# Editing a minibinder against a DUF2867 protein

The target is a DUF2867 domain-containing protein from Bacteroides.

Target sequence: MMKEQNIPQDSLIAGYLPADYCDSFSRNVVSEKAITSDEFFDMAFNHSPGWVNGLMKLRNAIVKPLGLEVGMRFADTICEQNAQEVVFGMPDKHLTFHASLWCGEKEPGGQTFTITTVVKFNNRLGRLYFFFIRPFHKVIIRSMLKRVAKRLK

Starting binder: NDEDDGGLTDEEAIPRDDASVAKFLISLLAILAVLQKMILEVRRKIKESGGGKKSAALQKELAFLEEVFHYFDGFFLHLVAAYNPKLLNQ

Predicted structure:
Amino acid sequence: MMKEQNIPQDSLIAGYLPADYCDSFSRNVVSEKAITSDEFFDMAFNHSPGWVNGLMKLRNAIVKPLGLEVGMRFADTICEQNAQEVVFGMPDKHLTFHASLWCGEKEPGGQTFTITTVVKFNNRLGRLYFFFIRPFHKVIIRSMLKRVAKRLK
Amino acid sequence: NDEDDGGLTDEEAIPRDDASVAKFLISLLAILAVLQKMILEVRRKIKESGGGKKSAALQKELAFLEEVFHYFDGFFLHLVAAYNPKLLNQ
């Protein structure tokens, strides 16, 4: 159950607007306890699929003979957080990307988890860049929300 | 042997939801591998040229190839970061 347009006005990610692109996807999950933003972040990110890790290793092998830095283009990803929301991202030469993992209050009907993405294009190549990654970005967000929902059951 | 025994779990298998992402990432690696070979070849030619007019043209070609490489590498890293930004810290 994915919805765009639902950026809470008092959210940390709202401070990164206006932007060139913005989306927001939500899922309501029934769980026995309230989930904090730290727990949501952990469920989403600390268990990378093995196939992703394998492809990253292949990329590193390709880069190594060029003598390029193998290290991070996106060095520190966590920008700010509170108990309800974690904002991460970093500037890049072509685009500036920020995303948040936001947890609603627990209610009898469950708890809502929202992922918001905010992008500013720094040049024409960044605009082209995002045009091609946008459909894959949506797939990844849906997959992540499914994983989080499955873990909470 | 019946391979449609749907109960089998393969922890290394790519989930169906992510198959398009995986195909794109693999295609990006193929592009990066080709660009890597092109860059290394131009670097070899620059070494052999000794710095004349051909070297200036080759250095311009090298700069272009390196920029294209970084651009496609950026696609790859951005999507990997969407799965787990900590992988970029390796």

All structures here are predicted, and every outcome comes from scoring their interfaces, not from measurement.

## 1. What do S20F, A33L and G74F do?

The design scores below the starting binder, which remains the incumbent. Binder F20 rests against target F136 and V139, and L33 against target I62. Binder F74 reaches target M90 and D92 but loses glycine's backbone hydrogen bond to target Y129. Extra hydrophobic contact evidently does not guarantee improvement.

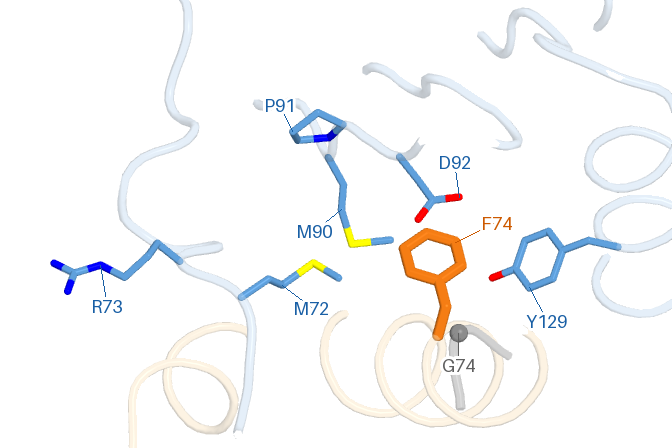
G74F near target M90, D92 and Y129, with the old side chain gray, the new one orange and target residues blue. These views use one predicted model apiece and draw its polar contacts as dashes; the text counts only contacts that most of the models share.

## 2. How do F24E and F76I fare?

This pair is predicted to bind more weakly. Binder F76 spans target L55, M56 and R59, whereas isoleucine reaches only R59. Binder E24 still meets target F136, but sets a charge against a nonpolar ring. Either edit could be responsible.

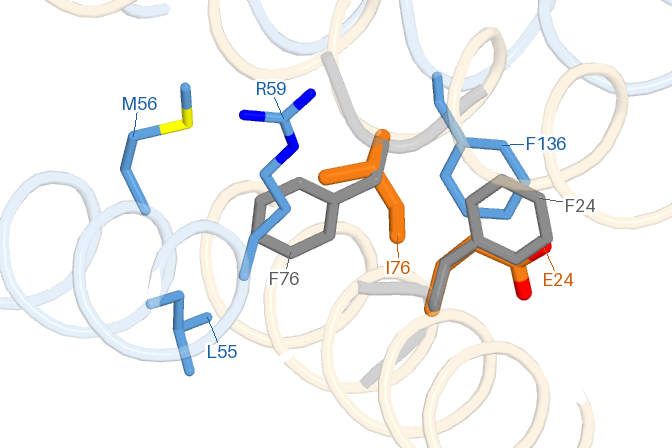
F76I and F24E with target L55, M56, R59 and F136.

## 3. What comes of F69Y and K86R?

The score is about level, so the incumbent stays. Binder Y69 keeps target V63, L66 and L68 while losing I62, and binder R86 gives up a hydrogen bond to target N46. Neither lost contact appears essential.

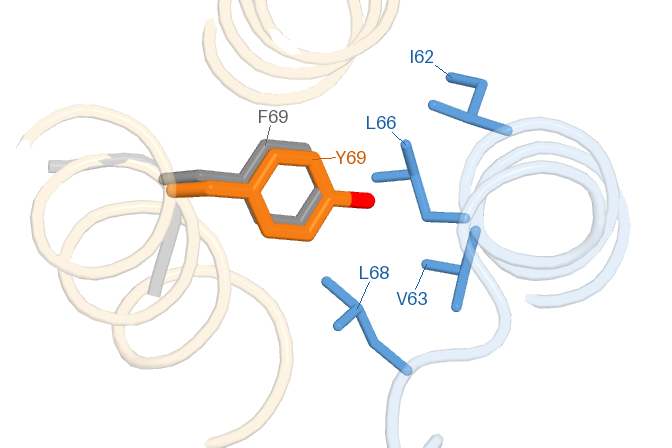
F69Y among target I62, V63, L66 and L68.

## 4. What happens with D73Q and F75K?

The result is inferior by the score. Binder Q73 replaces a salt bridge to target R59 with a hydrogen bond. Binder K75 keeps touching target Y129 but loses the backbone bond to it, along with the packing against F132 and I133. Lysine probably suits this greasy patch poorly.

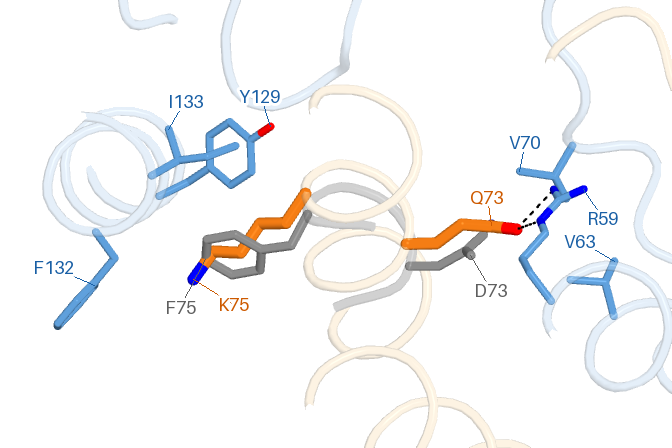
F75K and D73Q with target R59, Y129, F132 and I133.

## 5. Where do R43M, F75M and A82S lead?

This design is predicted to bind more tightly and becomes the incumbent, carrying all three edits forward. Binder M75, flexible and nonpolar, preserves the contacts with target Y129, F132 and I133, and S82 still touches target I140. Binder M43 loses a hydrogen bond to the backbone of target L66, while binder L79 gains target H137. These contacts do not clearly explain the gain.

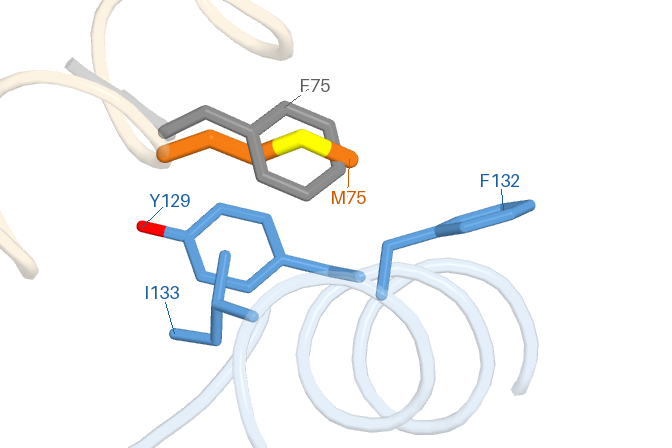
F75M beside target Y129, F132 and I133.

## 6. What about T9P and L29V?

The design scores about the same, and neither edit is kept. Binder position 9 has no lasting target contact either way. Binder L29 touches target L55, L58, R59 and I62, while the shorter valine retains only L58, apparently at little cost.

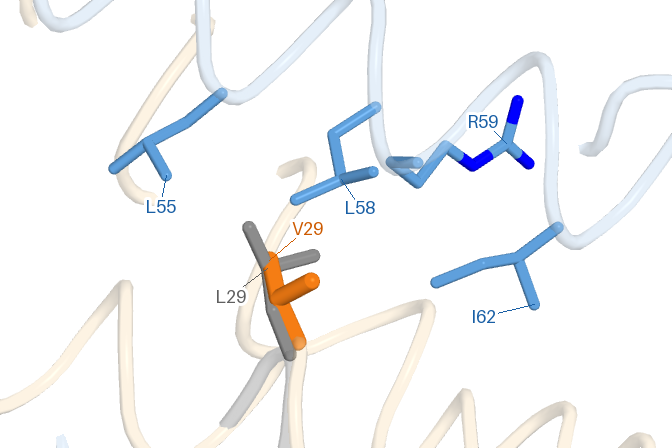
L29V facing target L55, L58, R59 and I62.

## 7. How do E3Y, D10E and F24D compare?

They score below the incumbent. Binder loop positions 3 and 10 make no steady contact before or after. Binder D24 puts an acid against target F136, a plausible penalty as in round 2. The pose also shifts, and binder L79 loses target H137 and I140.

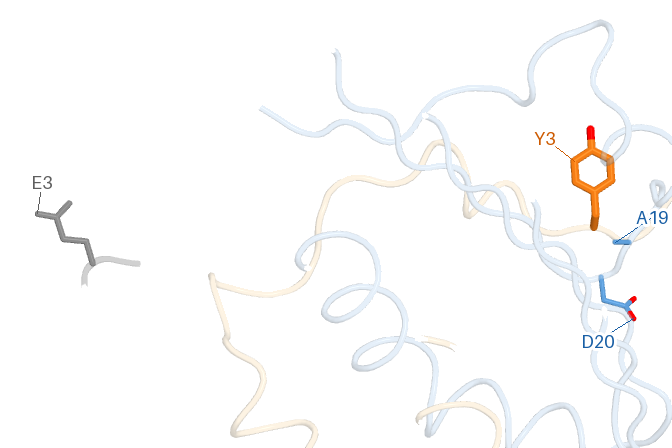
E3Y with target A19 and D20, the old binder overlaid on the new pose.

## 8. What follows from L79E, P85L and K86D?

Predicted binding is far weaker. Binder L79 nestles among target I133, F136, H137 and I140, and glutamate holds none of them. The binder adopts a different pose, with L85 leaving the patch around target F41 and F45, and D86 pairing with target R27. The cost of burying a charge at binder position 79 may drive the move.

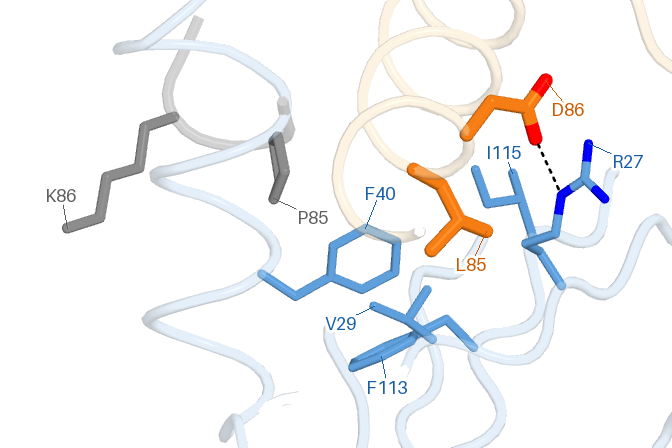
P85L and K86D near target R27, F40, F113 and I115, the old binder overlaid on the new pose.

## 9. What do M75F, F76Y and Y83M change?

The design falls far below the incumbent in score. Binder M83 keeps target V52 and I140 but loses P49 and W51, which may prefer an aromatic partner. Binder Y76 retains its packing and adds a hydrogen bond to the backbone of target L55, while F75 lacks methionine's backbone bond to target Y129. No single edit can be blamed.

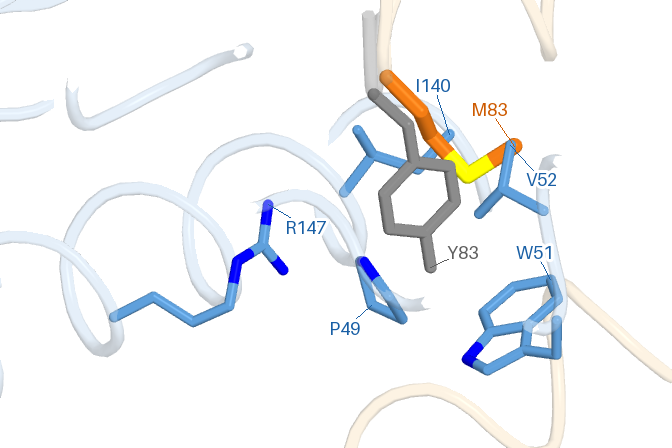
Y83M with target P49, W51, V52 and I140.

## 10. How do D18T and Q36W turn out?

Together they are inferior by the score. Binder T18 loses a hydrogen bond to target S143, and W36 loses one to the backbone of target I62. Tryptophan adds contact with target P65, seemingly too little to compensate.

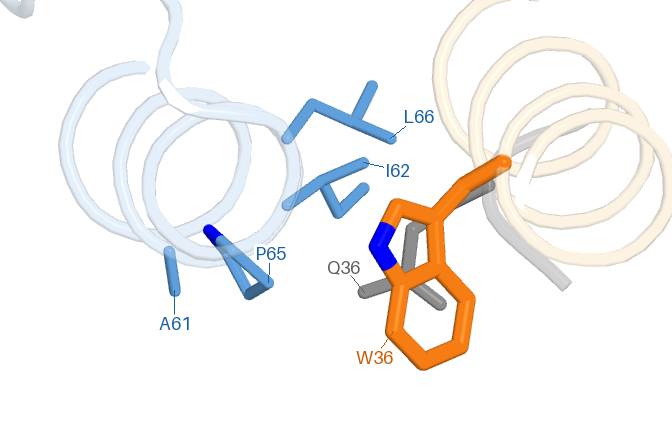
Q36W beside target I62, P65 and L66.

## 11. What happens with D17N and G74R?

The pair scores above the incumbent, and both edits carry forward. Binder position 17 only grazes target V139 either way. Binder R74 keeps the backbone bond to target Y129, adds a salt bridge to target D92 and hydrogen-bonds to the backbone of target P91. This polar match, which phenylalanine cannot offer in round 1, is the likely explanation, though the edit is not tested alone.

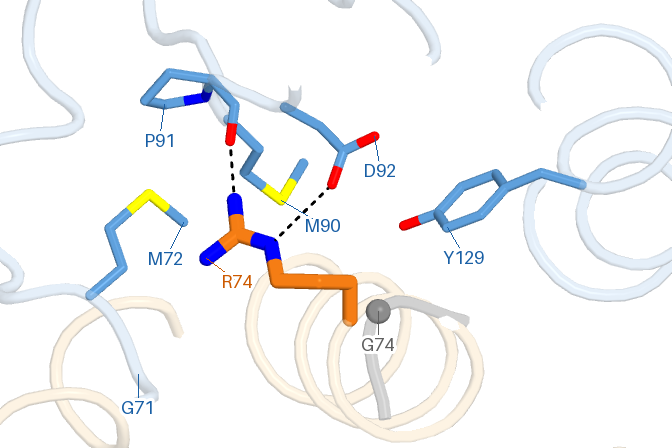
G74R with target P91, D92 and Y129.

## 12. Where do F24D and L87A lead?

This version is predicted to bind far more weakly. Binder L87 leans on target V52, which alanine hardly reaches, and D24 again places an acid against target F136. Both edits plausibly weaken nonpolar packing, and binder R74 also loses its backbone bond to target Y129.

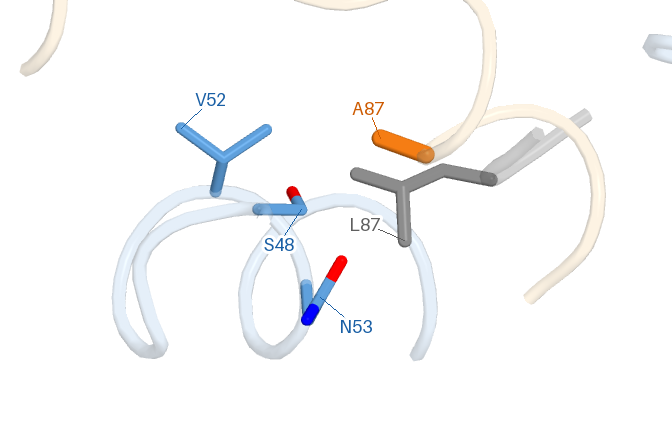
L87A near target S48, V52 and N53.

## 13. How do H78Q and L88K fare?

By the score, they are far inferior. Binder Q78 retains histidine's hydrogen bond to target Y129 but loses target F97, suggesting that the ring's shape matters. Binder K88 gives up leucine's contact with target M72 and finds no steady replacement.

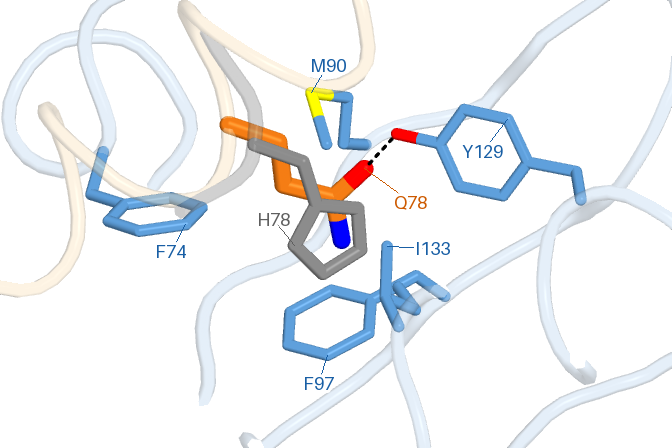
H78Q among target M90, F97, Y129 and I133.

## 14. What comes of R16M, I26T and D73N?

Predicted binding is essentially unchanged, and the incumbent stands. Binder M16 gains contact with target P135, F136 and V139, while T26 largely withdraws from target L55. Binder N73 trades the salt bridge for hydrogen bonds to target R59 and the V70 backbone. Gains and losses may cancel, or each may be small.

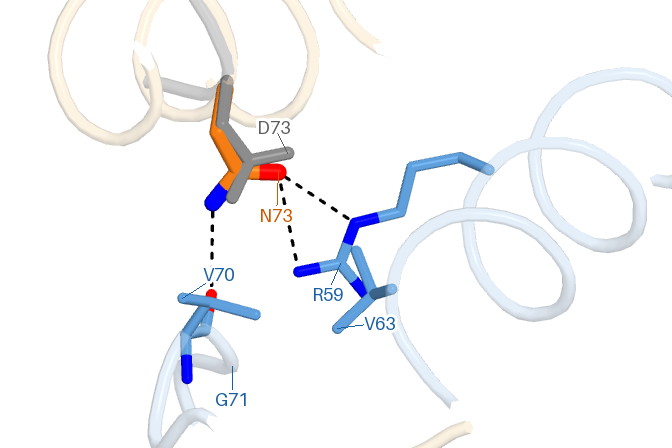
D73N with target R59 and V70.

## 15. What do E66M and L79T do?

The design scores far below the incumbent. Binder position 66 touches target L68 either way. Binder T79, however, loses target I133 and F136 and only brushes I140. As in round 8, taking leucine out of this hydrophobic site is the likely cost.

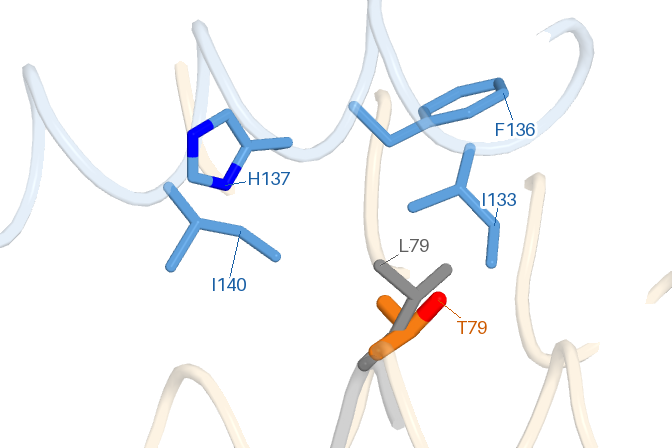
L79T facing target I133, F136 and I140.

## 16. How do F76Q and L88K compare?

They are predicted to make binding far weaker. Binder Q76 keeps target R59 but loses L55 and M56, as isoleucine does in round 2. Binder K88 touches target R73 in place of M72. Both edits strip away hydrophobic contact, which probably explains the drop.

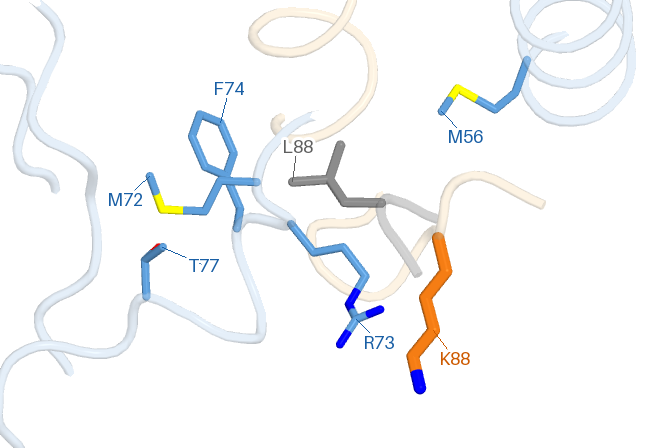
L88K near target M72, R73 and F74.

## What does this target want from a binder?

The best design is the incumbent from round 11, which carries D17N, R43M, G74R, F75M and A82S and scores far above the start.

Final binder: NDEDDGGLTDEEAIPRNDASVAKFLISLLAILAVLQKMILEVMRKIKESGGGKKSAALQKELAFLEEVFHYFDRMFLHLVASYNPKLLNQ

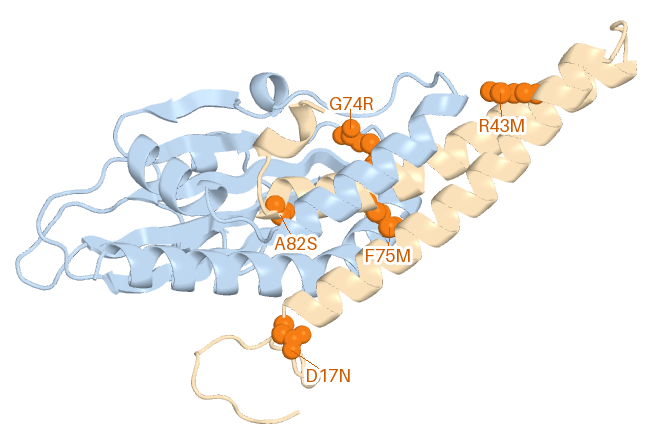
The final complex, with the target pale blue, the binder pale orange and side chains that differ from the start as orange spheres.

The predictions favor a broad hydrophobic face centered on the binder's second helix, although grouped edits make each position's role an inference. Binder M75, L79 and F24 cover the target patch of F132, I133, F136 and I140. Rings appear to suit binder F76 against target L55 and M56, H78 against target F97, and Y83 against target P49 and W51. Binder leucines 87 and 88 extend the face to target V52 and M72.

The favored polar residues have specific partners: binder R74 with target D92 and P91, and binder Q36 with the backbone of target I62. Binder positions 29, 69 and 73 seem to tolerate valine, tyrosine and asparagine, respectively.

The predictions disfavor acids at binder position 24, lysine at 75 or 88, polar replacements for L79, and every substitute tried for F76. Designs that add bulk at 36 or 74 at the expense of a hydrogen bond also score lower.